# Substitutions in a minibinder against a DUF302 domain-containing protein

The target is a DUF302 domain-containing protein from a Planctomycetota bacterium.

Target sequence: MSNDFIRVESSLSVEQAVAKVQEASKAGGFGVLNTLNLQQIMAGKGVEYAEAATVVEICRPGDAKLFLEADPRVAPCLPCRIAVTSKDGKTFVHTVRPSSMMRMFENDALIAPAKLIDEAVNKIVEAAAA

Starting binder sequence: SRRALNRDFDRLADDFMALVGHYFEPELREDVRRFYRAVAAAGRNVPESLETLFGMIGVADDPEVQRDVAEFVRRLEAIEAAHA

The two are predicted to dock like this:
Amino acid sequence: MSNDFIRVESSLSVEQAVAKVQEASKAGGFGVLNTLNLQQIMAGKGVEYAEAATVVEICRPGDAKLFLEADPRVAPCLPCRIAVTSKDGKTFVHTVRPSSMMRMFENDALIAPAKLIDEAVNKIVEAAAA
Amino acid sequence: SRRALNRDFDRLADDFMALVGHYFEPELREDVRRFYRAVAAAGRNVPESLETLFGMIGVADDPEVQRDVAEFVRRLEAIEAAHA
Repeated sequence: MSNDFIRVESSLSVEQAVAKVQEASKAGGFGVLNTLNLQQIMAGKGVEYAEAATVVEICRPGDAKLFLEADPRVAPCLPCRIAVTSKDGKTFVHTVRPSSMMRMFENDALIAPAKLIDEAVNKIVEAAAA
Repeated sequence: SRRALNRDFDRLADDFMALVGHYFEPELREDVRRFYRAVAAAGRNVPESLETLFGMIGVADDPEVQRDVAEFVRRLEAIEAAHA
């Protein structure tokens, strides 16, 4: 598995894993900005998709300010996104590792804070793996 | 000069890591040094950036951290004043 990706199988149902991501995010000091049920969104537009795909968007505003002040080109990478998906009766929780994303900007001011976000996100993903 | 100021800021990176580097896990310390150098070289608000970074590891309110950061900020300000 690439170091660029944090992914775990969860023993929870999709709905339970989504709730756990939200709860663990709040416990880590993140605001939960949005929860995007992509399956439902696609169905509402006439596109059927057989599995669950839900994206939880989270942010600690002080962290976002630090990243944006260091390099405003990072804005498309904000907020952090944690996905809960299903496949063959299994639930998965995953995200792109923040420090891997920030390396593309080649700006040393981004790496330490991004690795600290890696640690925070890893805790959230692990909590949702239950 | 800008070059002389930058060399003083580079020496301050060693002082920064000596004063506060131990608050970070060993594998992160080089990245924290690079964070400081990049923020300082860009002329950004170093004390504010440091406060945010320590907040990210949950120690911004620790009196020992505050004391060590204040000592570092005092050294930074002295160098800035010497080059004003």

All complexes are modeled, and the binding outcomes drawn from them are predictions, not measurements.

1. With binder substitutions R44V and L53Y, predicted affinity is far lower than for the starting design. Originally, loop residue R44 hydrogen-bonds to the backbone of target E69, and L53 in helix 3 rests on target P113 and L116. The variant cannot be placed reliably on the target. Removing the hydrogen bond or crowding the leucine site could be responsible.

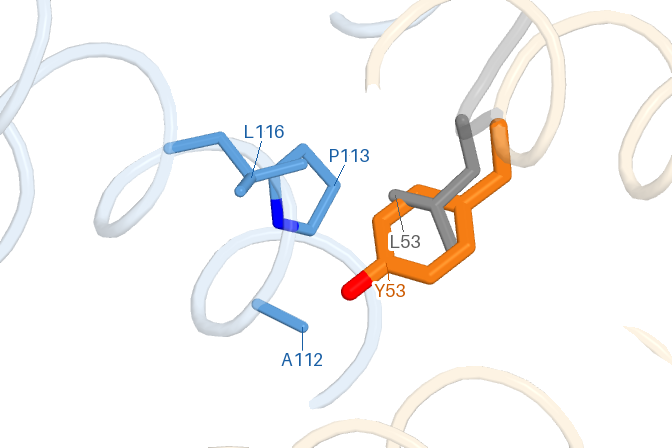
L53Y, with the old side chain in gray, the new one in orange and target A112, P113 and L116 in blue. Dashes in these pictures mark polar contacts in a single prediction; the text counts only contacts that most of the models share.

2. S49T and E80R bring a predicted gain, and both are carried forward. In helix 3, S49 only grazes target L66, whereas T49 packs against it, plausibly through its added methyl group. Binder N45 gains a hydrogen bond to target E69, and binder E48 gains packing on target K65, while R44 leaves target A70. Position 80 in helix 4 has no stable target contact, so threonine is the likelier contributor, though it is not tested alone.

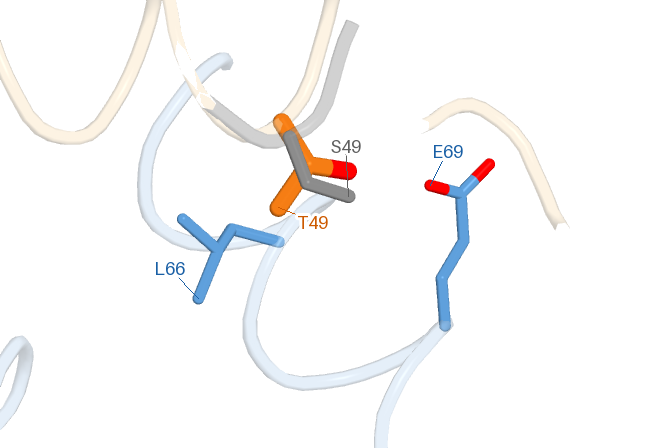
S49T beside target L66 and E69.

3. The design with R34K and E71A is predicted to bind worse than design 2, the best design so far. Lysine keeps the contact that arginine makes from helix 2 to target D108, and position 71 in helix 4 stays off the interface. The contacts do not explain the loss.

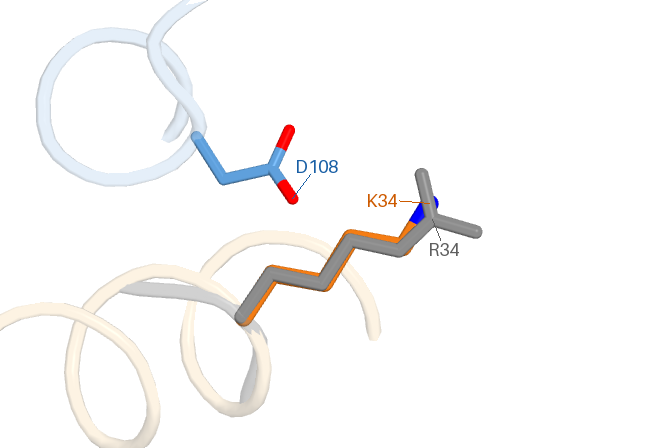
R34K beside target D108.

4. A38R with T49L lowers predicted affinity relative to design 2. In helix 2, R38 retains alanine's contact with target A109 and adds a hydrogen bond to target N107 and a salt bridge to target D108. L49 reaches target E69 as well as L66. The cost of accommodating larger side chains may outweigh these extra contacts.

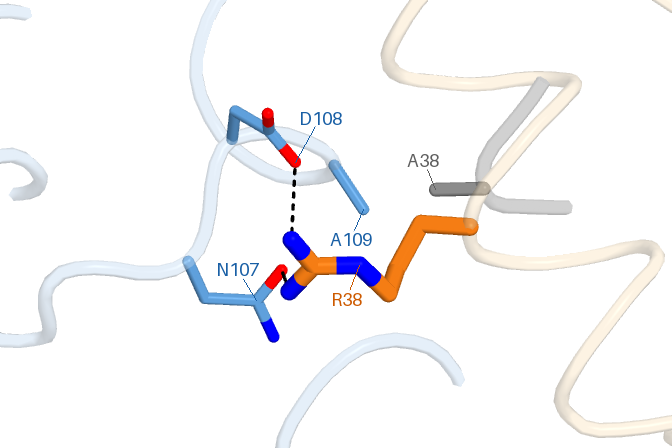
A38R with target N107, D108 and A109.

5. V20L and N45L give a predicted loss against design 2. Leucine cannot replace the hydrogen bond from loop residue N45 to target E69, and binder E48 and T49 lose their packing on target K65 and L66, respectively. This suggests that N45 steadies the neighboring contacts, although position 20 in helix 1, off the interface, could act through the fold.

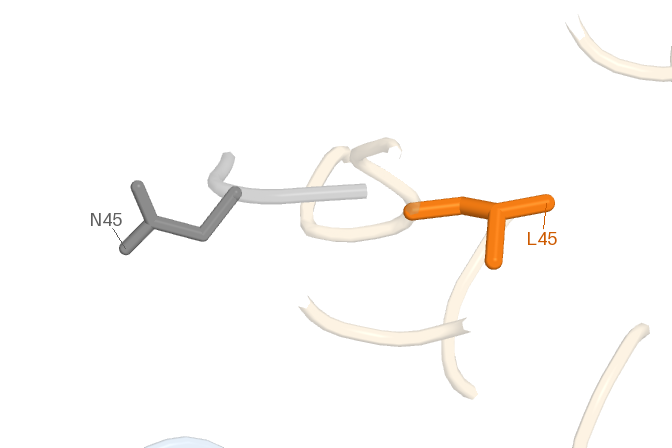
N45L, with the old binder superimposed on the new pose.

6. Combining V32L with L53Y makes predicted affinity far lower than in design 2. Beforehand, V32 in helix 2 lightly touches target A112, and L53 brushes target L66, P113 and L116. Afterward, no dependable binding arrangement emerges. Both designs containing L53Y behave this way, which suggests that tyrosine is too bulky or polar here, though neither isolates it.

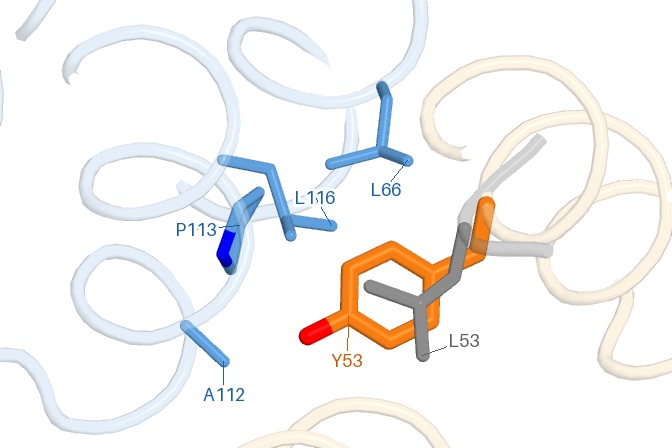
L53Y with target L66, A112, P113 and L116.

7. F35W and N45Y produce a large predicted loss against design 2. From helix 2, F35 spans target L66, A109 and P113, but the larger tryptophan keeps only the last two. Y45 gives up the hydrogen bond to target E69, and the packing of binder E48 and T49 also disappears. Together, the substitutions appear to loosen the hold on the target helix bearing L66.

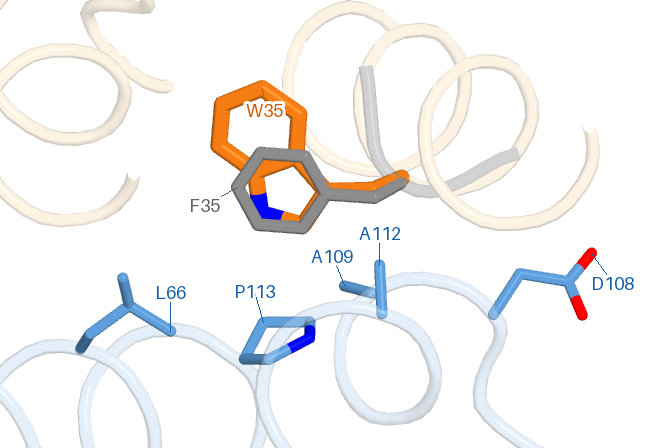
F35W among target L66, D108, A109, A112 and P113.

8. With D31T and T52R, the binder is predicted to bind far worse than design 2. D31 in helix 2 originally lies against target I111, A112 and K115, forming a salt bridge with the lysine, while T52 in helix 3 touches target L66. The new complex is too uncertain to assign contacts. Both the lost charge pair and a long, charged arginine facing a leucine are plausible causes.

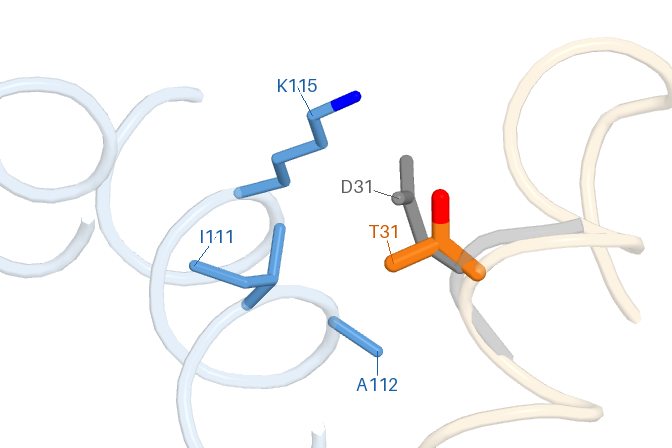
D31T with target I111, A112 and K115.

9. For R34N with A38V, predicted affinity is lower than for design 2. N34 still touches target D108 and V38 still touches target A109, so the contacts offer no clear explanation. Removing a positive charge near the aspartate may matter, as may added bulk at position 38, which would agree with design 4.

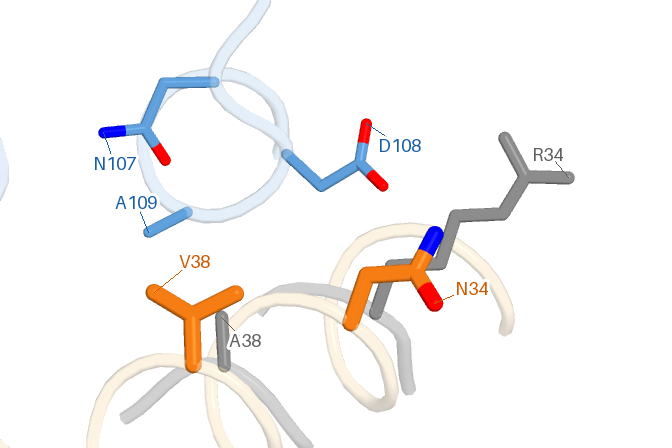
A38V and R34N with target N107, D108 and A109.

10. D31V and E48Q cause a large predicted loss relative to design 2. V31 preserves the packing on target I111, A112 and K115 but cannot form the salt bridge. In helix 3, Q48 trades a salt bridge with target K65 for a hydrogen bond. Binder F35 gains target A112, while L28 loses target A112 and L116. Neutralizing both acidic partners of the target lysines probably weakens the electrostatic attraction.

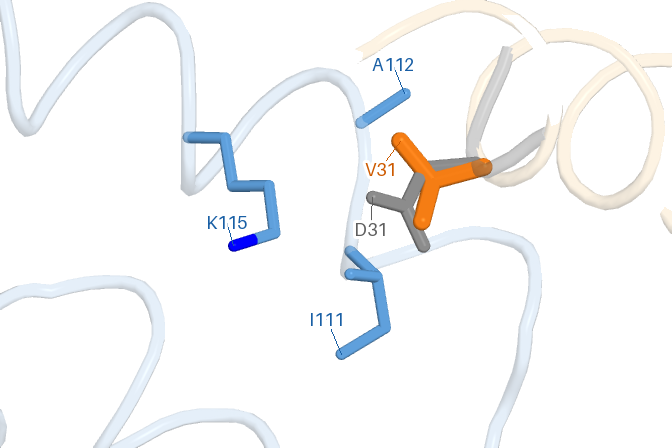
D31V with target I111, A112 and K115.

11. The F35L and T49M design is predicted to bind far worse than design 2. L35 keeps target A109 and P113 but misses L66, which M49 only skims. Binder N45 loses its hydrogen bond, and D31 and A38 lose packing on target K115 and A109, respectively. As in design 7, the loss accompanies poorer coverage of target L66, suggesting that shape matters beyond hydrophobicity.

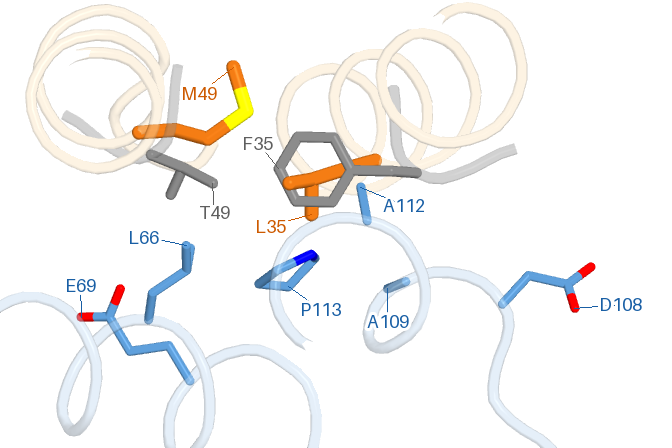
F35L and T49M among target L66, E69, D108, A109, A112 and P113.

12. With R34K and Y36F, predicted affinity is higher than for design 2, making this the best design so far. K34 touches target D108 as arginine does, and neither aromatic residue at position 36 in helix 2 holds a target contact, so the contacts leave the gain unexplained. Since R34K also occurs in design 3, the accompanying substitution seems to matter. Removing the tyrosine hydroxyl might improve the binder's internal packing.

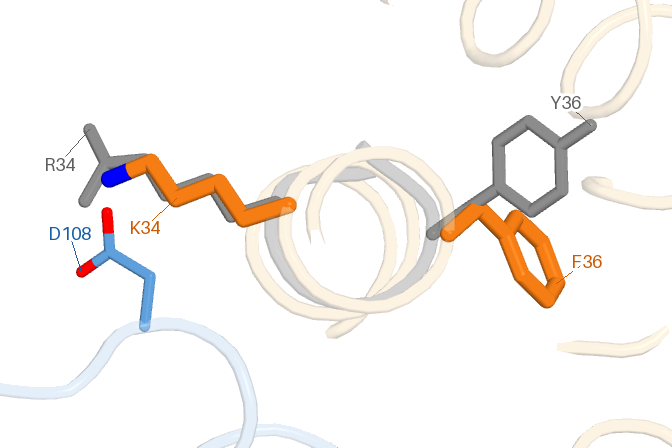
R34K and Y36F with target D108.

13. V20L and V39T lead to a predicted loss against design 12. Neither site engages the target steadily, yet binder A38, N45 and T49 lose their respective contacts with target A109, E69 and L66. A larger residue in helix 1 or a more polar one in helix 2 may shift the fold. V20L also accompanies the loss in design 5.

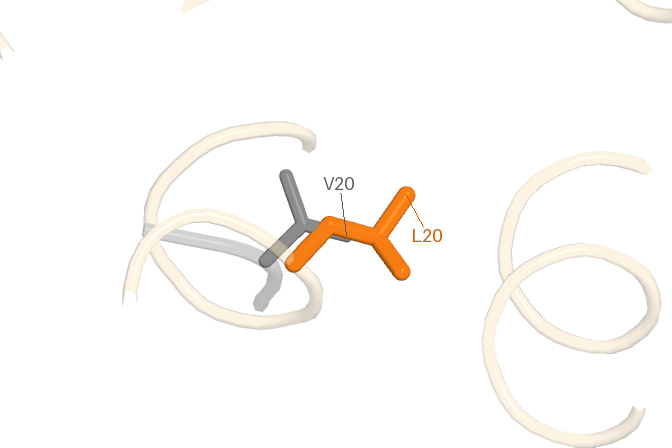
V20L in the binder.

14. Predicted affinity with R11A and L76H is lower than for design 12. These positions, in helices 1 and 4, lie off the interface. Nevertheless, binder N45, T49 and L53 lose contacts with target E69, L66 and P113, respectively. Binder R44 now touches target E69, and binder E48 comes close to that like charge. The effect is presumably indirect.

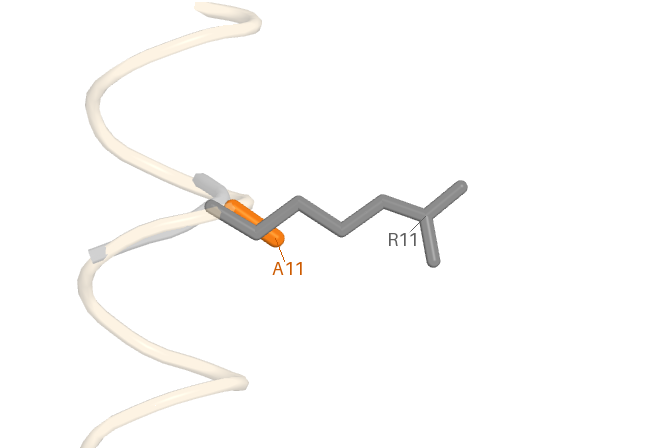
R11A in the binder.

15. D31V with I57G gives a large predicted loss against design 12. Valine again removes the salt bridge to target K115, and binder L28 again loses target A112 and L116. Glycine removes the isoleucine contact with target L116 and may destabilize helix 3. A new salt bridge from K34 to target D108 and new packing of M56 on target L66 evidently do not compensate.

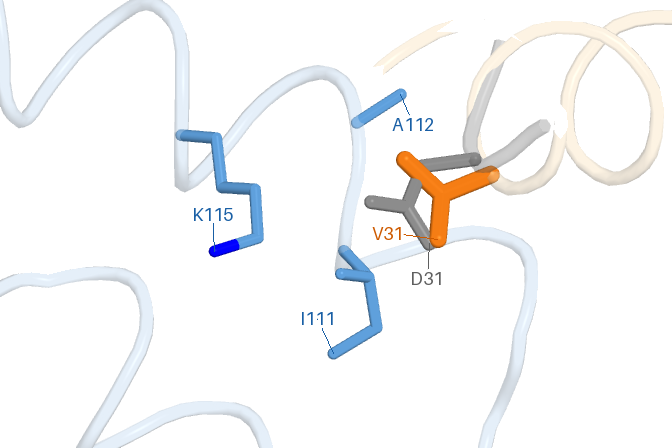
D31V beside target I111, A112 and K115.

16. P47R and L76H leave predicted affinity about unchanged, and design 12 is retained. Neither position 47 in helix 3 nor position 76 makes a lasting target contact, before or after. The tolerance of L76H here points toward R11A as the likelier source of the loss in design 14.

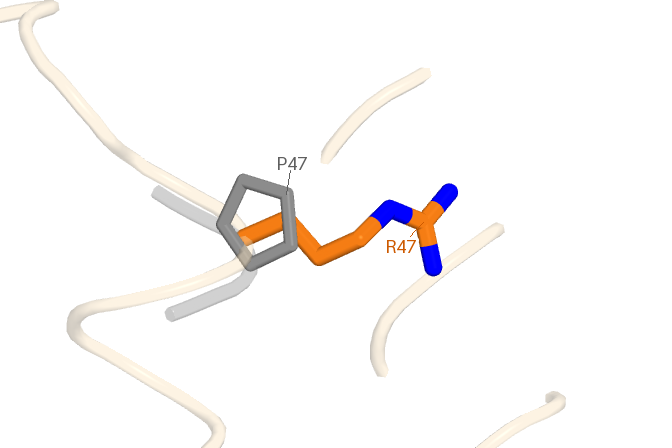
P47R in the binder.

17. With F35H and M56Y, the binder is predicted to bind far worse than design 12. H35 hydrogen-bonds to the backbone of target A109 and keeps P113, but both it and T49 lose target L66. In helix 3, Y56 retains methionine's contacts with target D63, P113 and L116, adds target L66 and I117, and hydrogen-bonds to D63. These additions may not repay the disrupted nonpolar packing around position 35, although tyrosine could carry its own cost.

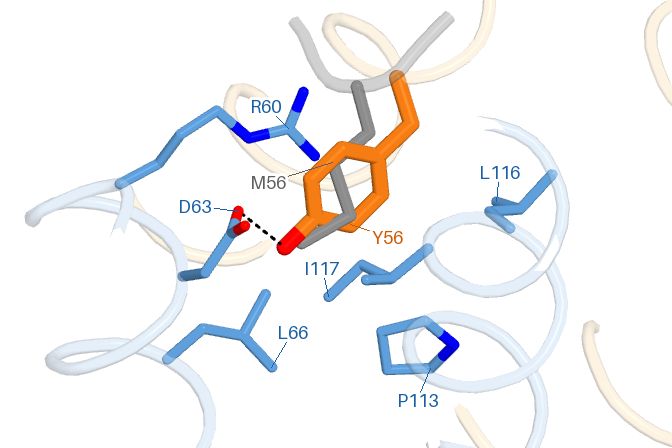
M56Y among target R60, D63, L66, P113, L116 and I117.

18. E30D and P47R yield about the same predicted affinity as design 12 and are not kept. Position 30 in helix 2 stays acidic, and neither site has a stable target contact in either design, consistent with the neutral outcome.

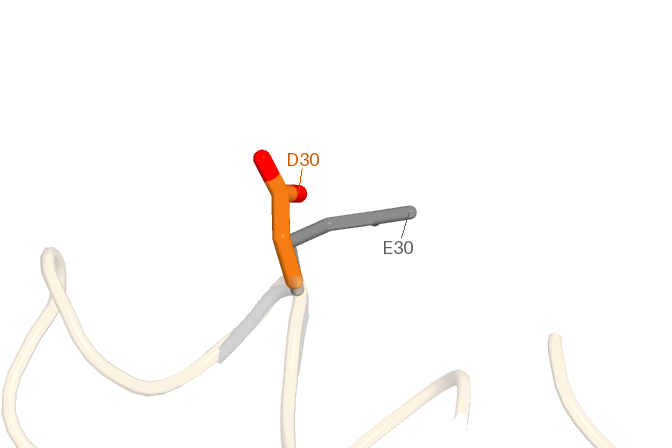
E30D in the binder.

Design 12 is the best overall. It carries R34K, Y36F, S49T and E80R, has a confidently modeled interface, and is predicted to bind far better than the starting design.

Final binder sequence: SRRALNRDFDRLADDFMALVGHYFEPELREDVRKFFRAVAAAGRNVPETLETLFGMIGVADDPEVQRDVAEFVRRLEAIRAAHA

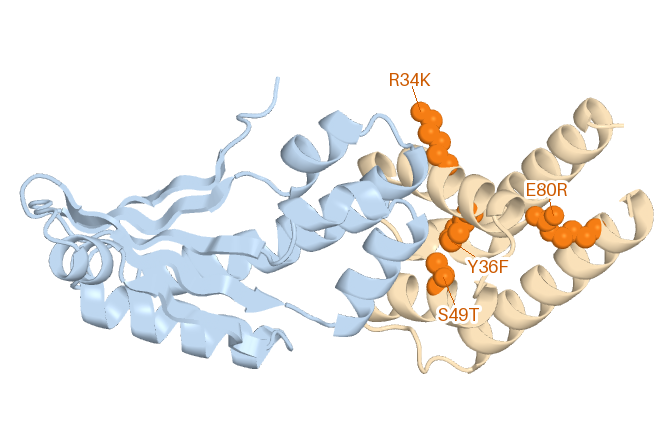
The final complex, with the target in pale blue, the binder in pale orange and side chains that differ from the start as orange spheres.

The predictions favor a binder whose helices 2 and 3 closely cover the nonpolar surface formed by target L66, A109, A112, P113 and L116. Phenylalanine at binder position 35 bridges target L66, A109 and P113, and compact threonines at 49 and 52 also meet L66. Nonpolar L28, L53, M56 and I57 surround target L116, while small V32 and A38 face target A112 and A109. The favored polar residues are aspartate at 31 for target K115, asparagine at 45 for target E69, and a basic residue at 34 near target D108. Glutamate at 48 is retained, though it is not among the final contacts.

The predictions disfavor neutralizing D31, replacing F35 with tryptophan, leucine or histidine, placing tyrosine at 53, and introducing bulky residues at 38, 45 or 49. Because substitutions come in pairs, these individual preferences remain inferences. Extra contacts alone do not ensure higher predicted affinity, and substitutions away from the interface can still lower it.